Scientist: A loop lysine on the target, the protein with UniProt accession F1RD40, sits among tryptophans and acidic side chains of an antibody Fv.

The target sequence is: FNISVQSGYEAISQELCVVTCLKDLTSVVDIKTSSRPAMIGSLTDGSTETFWESGDEDKNKTKSITISCVKGINASYVSVHVDNSRDIGNKVTSMIFLCGKAVEDLCRIKQIDLDSRHMGWVTSELPGGDHHVIKIELKGPENTLRVRQVKVLGWKEGESIKIAGQISASVAQQKNCEA

The starting Fv is: VH: QVQLVQSGAEVKKPGASVKVSCKASGYTFTSYDIHWVRQATGQGLEWMGWMNPYSGDTYYAQKFQGRVTMTRNTSISTAYMELSSLRSEDTAVYYCAREGFEEPYFDYWGQGTTVTVSS VL: QSVLTQPPSVSAAPGQKVTISCSGSSSNIGYSYVHWYQQLPGTAPKLLIYANYNRPSGIPDRFSGSKSGTSATLGITGLQTGDEADYYCGTWDSSLSAGVVFGGGTKLTVL

Folding the sequences together gives this model.
Amino acid sequence: FNISVQSGYEAISQELCVVTCLKDLTSVVDIKTSSRPAMIGSLTDGSTETFWESGDEDKNKTKSITISCVKGINASYVSVHVDNSRDIGNKVTSMIFLCGKAVEDLCRIKQIDLDSRHMGWVTSELPGGDHHVIKIELKGPENTLRVRQVKVLGWKEGESIKIAGQISASVAQQKNCEA
Amino acid sequence: QVQLVQSGAEVKKPGASVKVSCKASGYTFTSYDIHWVRQATGQGLEWMGWMNPYSGDTYYAQKFQGRVTMTRNTSISTAYMELSSLRSEDTAVYYCAREGFEEPYFDYWGQGTTVTVSS
Amino acid sequence: QSVLTQPPSVSAAPGQKVTISCSGSSSNIGYSYVHWYQQLPGTAPKLLIYANYNRPSGIPDRFSGSKSGTSATLGITGLQTGDEADYYCGTWDSSLSAGVVFGGGTKLTVL
């Protein structure tokens, strides 16, 4: 069933935004970075002008962002904003998305490779099921790298999904909600 | 079940060298950095450096630069720390410690190796 | 002299609460995560709190950590005689001699 709203099926109104648009859950998840936790606020401040930059305490280990969800939080998508055109000495050229029940028990979902001029959001759909931890492993050609925003999209258990009338035979398409 | 088991106590004379071993079990040895930390009797903890078991890369605290060598043998999951030109002030308990999965905190420690330097 | 400053000792009665402070600078506590270690007499240190406030499995919730600016605090409630130990804060220092630094340690006595 697609979540696109079409004029012939406008029985789904603005109250159906929950069905056609996932909620931004970023403020209700716990976000850790592999280094420089003082800069985590730059990932969630709604601005692509600020950044988290990895720190030298990462040494030569993989740099990462780890997102932990309390029970009842269901993440459907995670999105990461990078700007390799501005962050010339701090590029991100690969992202590996993982999820699982705990940080020590993660499975890889997807790897996304980015060109050296990439600017914008990189989004991974998360598999359904009972996972509480999402990890994004970040790679680039330099000793440090920058990420400018993180968003988590999904829904909370116990929240009502209000559908005005029946959605007709058409299929609603799921759509990412941009920050 | 993660375990770090260190070699036994050593008594050395000034000017000698000591090599302490740290055998890891219960995890993939090459996936976690090993740090060395020492503690003189009645004193605090003093960080000596780290070693990456996968690559063999090392980084030594400036105080020990030129006297310490950290190595490993991946086939037996064992890390080593060698301290040369020993002095009486090097008398301490020497610990190996495993760096946690994402950042430099020490989630598992060896039992310690006492090194005594005396004439 | 340690890079991170802790009180040399603290004490409190069983069942009471104690806090242990750890003061640093913008190049260490203000830059990196703070971790806490417990060292019982005659034993190796043991991880107590990591990444400012997280408890590893097996550490009871009466142990807590927090961080503000360039200072960190370990809190222990419901004190027990088995909590008598030395407590160390540790973090990464990003100054010219980058690496791990520890506080001088705090001896906790339960009276």

What surrounds that lysine?

Colleague: It is K59, with the acidic D56 and E57 nearby and the basic K32, R36 and K61 around the site. Residues marked HC or LC belong to the antibody's heavy or light chain, each numbered sequentially, and all others to the target. The structures and binding outcomes here are computed, so none is an experimental result.

Scientist: The first step pairs LC Y31R with LC N54M. What happens?

Colleague: Predicted binding is about the same, so the parent sequence, our best so far, stays. In CDR-L1, the tyrosine lies against R36, G55 and E57 and hydrogen-bonds to the D56 backbone. Arginine keeps only R36, a like charge. The methionine in CDR-L2 settles against target K32, which may compensate.

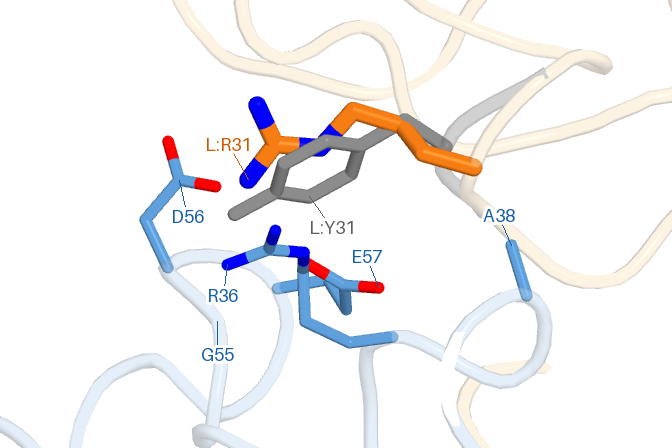
LC Y31R near target R36, D56 and E57, with the old side chain gray, the new one orange and target residues blue. In every panel, a dashed line is a polar contact in that particular model; the description keeps to bonds found in a majority of the models.

Scientist: And LC S32V?

Colleague: It is far less likely to bind, by the model, and is dropped. The serine hydrogen-bonds to E57, which valine's side chain cannot do. That suggests a need for a polar partner there, though the variant has no reliable bound structure to inspect.

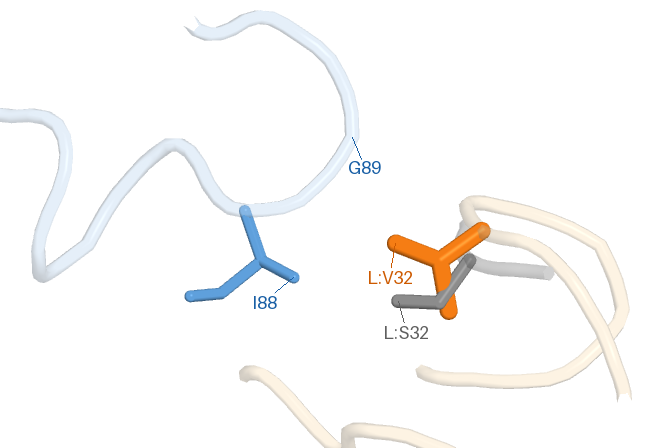
LC S32V, with the old binder laid onto the new pose and target I88 and G89 drawn.

Scientist: What about LC Y53K with LC N54Q?

Colleague: That is a better predicted binder and becomes the parent sequence. In CDR-L2, the tyrosine's hydrogen bond to D30 becomes a lysine salt bridge, while LC position 54 stays peripheral. HC E103 also gains a salt bridge to target K32. Charge pairing plausibly helps, but neither mutation can be credited alone.

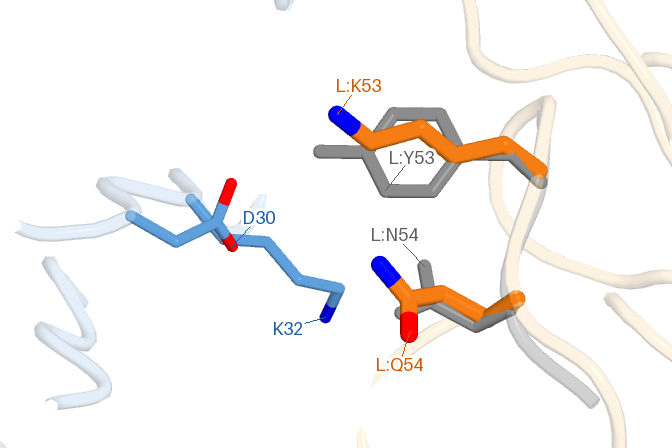
LC Y53K and LC N54Q beside target D30 and K32.

Scientist: How does HC E99Y fare?

Colleague: It makes a far poorer predicted binder and is not kept. This CDR-H3 glutamate forms salt bridges with K59 and K61. Tyrosine removes the charge and adds bulk, either of which could disrupt the lysine site, but the model cannot place this variant with confidence.

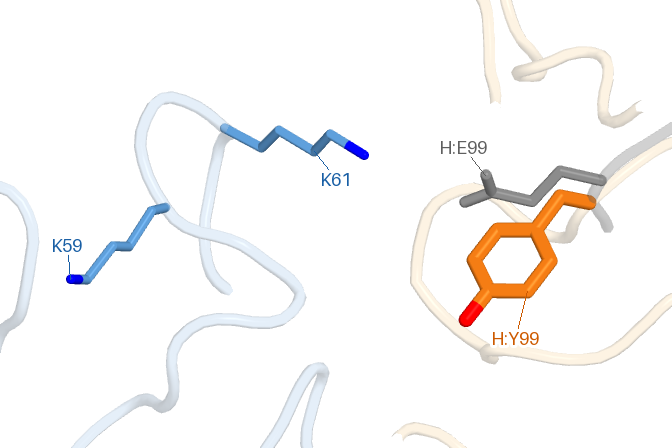
HC E99Y with target K59 and K61.

Scientist: What does LC A51S do?

Colleague: By the model, the antibody is more likely to bind, so the mutation joins the parent sequence. The CDR-L2 alanine only grazes target K32, whereas serine hydrogen-bonds to it. A hydroxyl seems to give the lysine a partner with little added bulk. The bond from LC S32 to E57, seen at the start, also reappears.

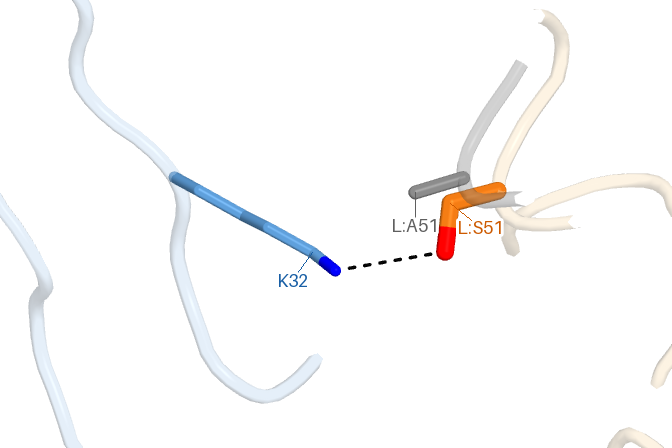
LC A51S next to target K32.

Scientist: And LC G30L together with LC Y31N?

Colleague: The prediction hardly moves, and neither is kept. LC position 30 only brushes A38 either way. Asparagine gives up the tyrosine's packing and backbone hydrogen bond, and LC S32 loses E57. Closer heavy-chain contacts with K59, N60 and K61 may offset those losses.

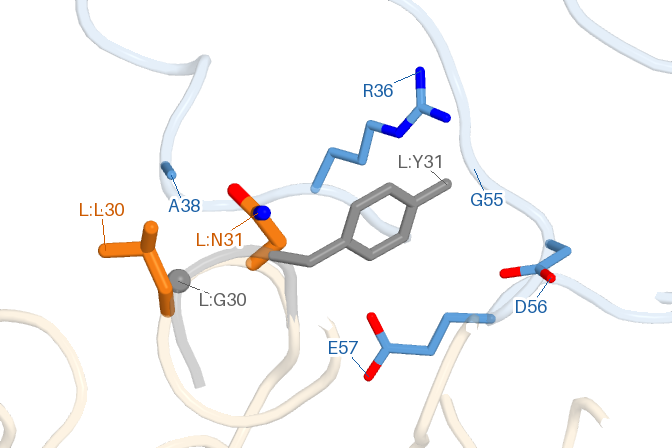
LC Y31N and LC G30L near target R36, A38, D56 and E57.

Scientist: What comes of LC Y31H with LC S32Y?

Colleague: The pair is far less likely to bind, by the model, so the parent sequence stands. The original residues engage R36 and the stretch from G55 to E57, and no trustworthy pose shows what replaces those contacts. A ring at LC position 32 may crowd E57, but the mutations cannot be separated.

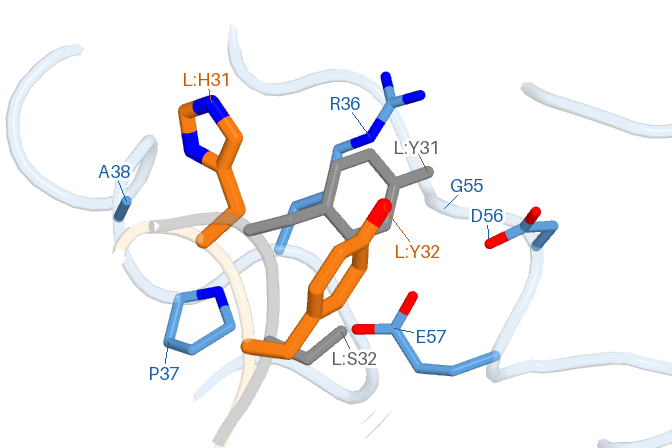
LC Y31H and LC S32Y with target R36, D56 and E57.

Scientist: And LC Y31Q with LC S32K?

Colleague: This is a far poorer predicted binder, and it is discarded. Lysine replaces the serine's hydrogen bond with salt bridges to D56 and E57, but it also sits near the positive R36. Glutamine makes only glancing contact where tyrosine packed. Lost packing and unrelieved repulsion may outweigh the new bridges.

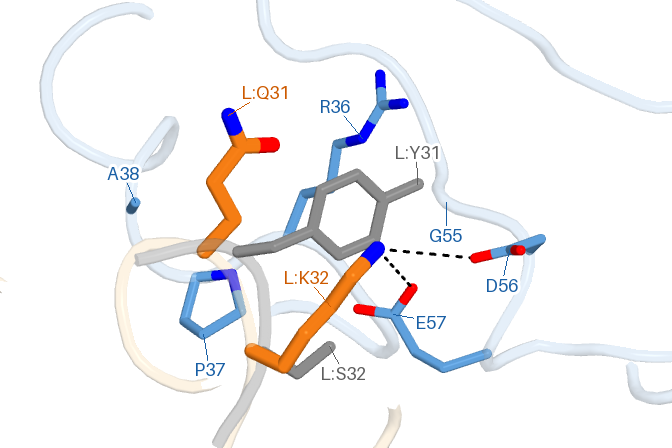
LC Y31Q and LC S32K with target R36, D56 and E57.

Scientist: And LC Y31D with LC S32K?

Colleague: This is a slightly better predicted binder, and both mutations enter the parent sequence. The lysine again bridges D56 and E57. Aspartate gives up the tyrosine's wider contacts but forms a salt bridge with R36, and LC S94 gains a hydrogen bond to D56. Only LC position 31 differs from the previous variant, so aspartate in place of glutamine accounts for the gap between them, probably by easing the repulsion between R36 and the new lysine.

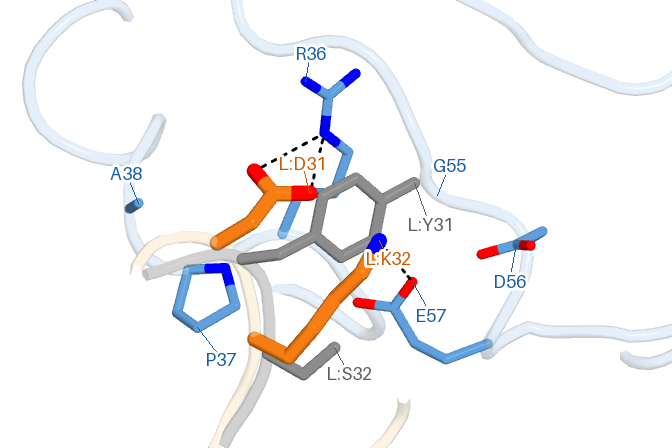
LC Y31D and LC S32K with target R36, D56 and E57.

Scientist: What is the effect of HC W50Y?

Colleague: It is about as likely to bind, by the model, and tryptophan stays. Either ring in CDR-H2 rests against K59, so an aromatic face along the lysine's hydrocarbon stem appears sufficient.

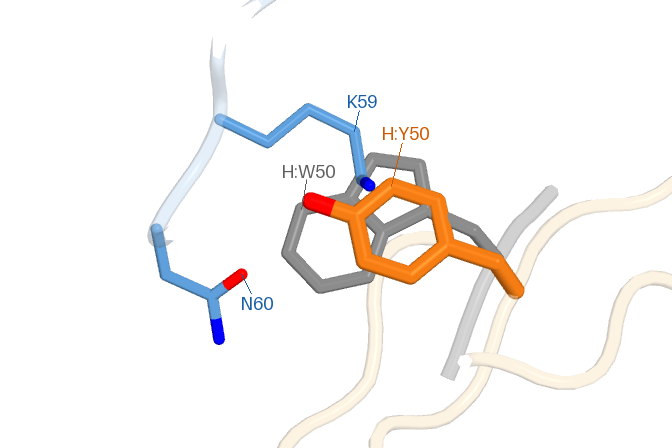
HC W50Y beside target K59 and N60.

Scientist: How about LC G30W?

Colleague: The result is a poorer predicted binder, so glycine remains. Both residues scarcely reach A38, and the mixed shifts in CDR-H3 contacts do not explain the decline. Leucine is tolerated here in an earlier paired step, so glycine itself may not be essential.

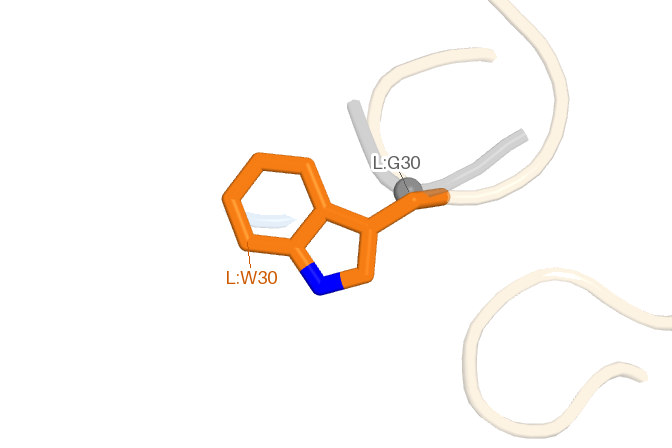
LC G30W, with no target residue close enough to be drawn.

Scientist: And LC A98Y?

Colleague: Predicted binding is essentially level, and the parent sequence is retained. This CDR-L3 position only skims D56 as either alanine or tyrosine, so the ring finds no real contact.

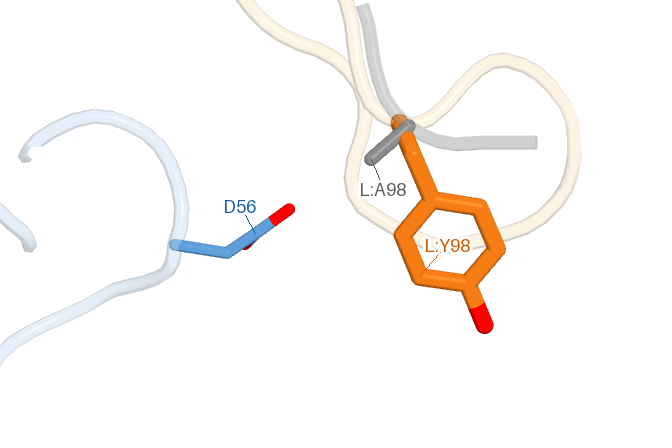
LC A98Y near target D56.

Scientist: What happens with HC E103Q?

Colleague: The model sees little difference, so it is not carried forward. The CDR-H3 glutamate's salt bridge to target K32 gives way to a hydrogen bond with the T33 backbone. Neighbouring HC E102 picks up target K32 while losing K135, which may cushion the change.

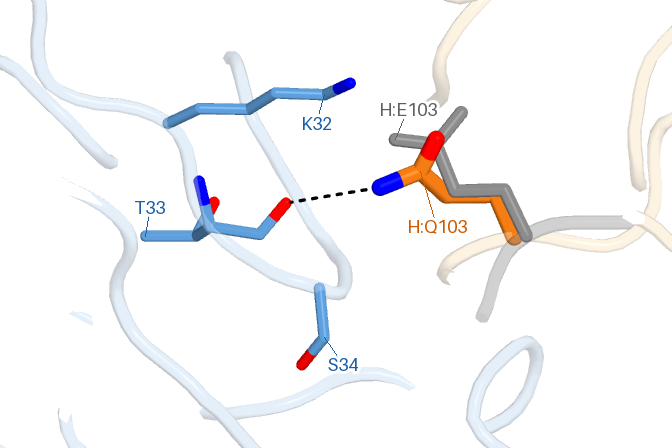
HC E103Q with target K32, T33 and S34.

Scientist: And HC E103Y?

Colleague: It is neither a better nor a poorer predicted binder, and glutamate stays. Tyrosine trades the salt bridge for packing along target K32, T33 and S34, apparently an even exchange.

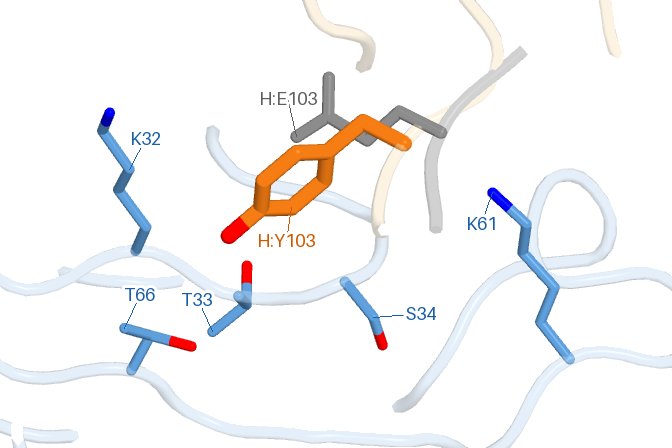
HC E103Y with target K32, T33, S34, K61 and T66.

Scientist: Which design is best overall?

Colleague: The one carrying LC Y31D, S32K, A51S, Y53K and N54Q. By the model, it is far more likely to bind than the start, with moderate confidence in the interface. The salt bridge from LC K53 to D30 is not evident in its final structure.

Its sequence is: VH: QVQLVQSGAEVKKPGASVKVSCKASGYTFTSYDIHWVRQATGQGLEWMGWMNPYSGDTYYAQKFQGRVTMTRNTSISTAYMELSSLRSEDTAVYYCAREGFEEPYFDYWGQGTTVTVSS VL: QSVLTQPPSVSAAPGQKVTISCSGSSSNIGDKYVHWYQQLPGTAPKLLIYSNKQRPSGIPDRFSGSKSGTSATLGITGLQTGDEADYYCGTWDSSLSAGVVFGGGTKLTVL

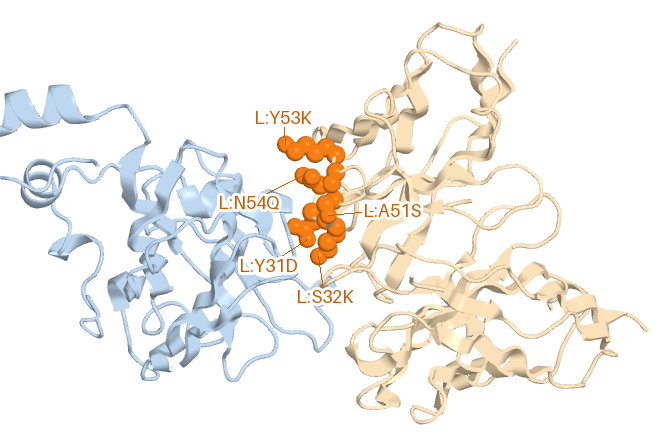
The whole final complex, with the target pale blue, the binder pale orange and side chains that differ from the start as orange spheres.

Scientist: So what does this target want from a binder?

Colleague: The predictions favor matching its charges locally. Around K59 and K61, that means acids at HC D33 and HC E99, with aromatic faces at HC position 50 and LC W92. Across R36, D56 and E57, they favor LC D31 and LC K32 as a pair, with tyrosine and serine close behind. Target K32 suits a small hydrogen-bonding partner at LC S51, and LC K53 with LC Q54 is favored near D30. HC position 103 accepts acidic, amide or aromatic side chains.

The predictions argue against tyrosine in place of HC E99, tryptophan at LC position 30, and valine or possibly a ring at LC position 32. They also disfavor a lysine there without a neighbouring acid to answer R36.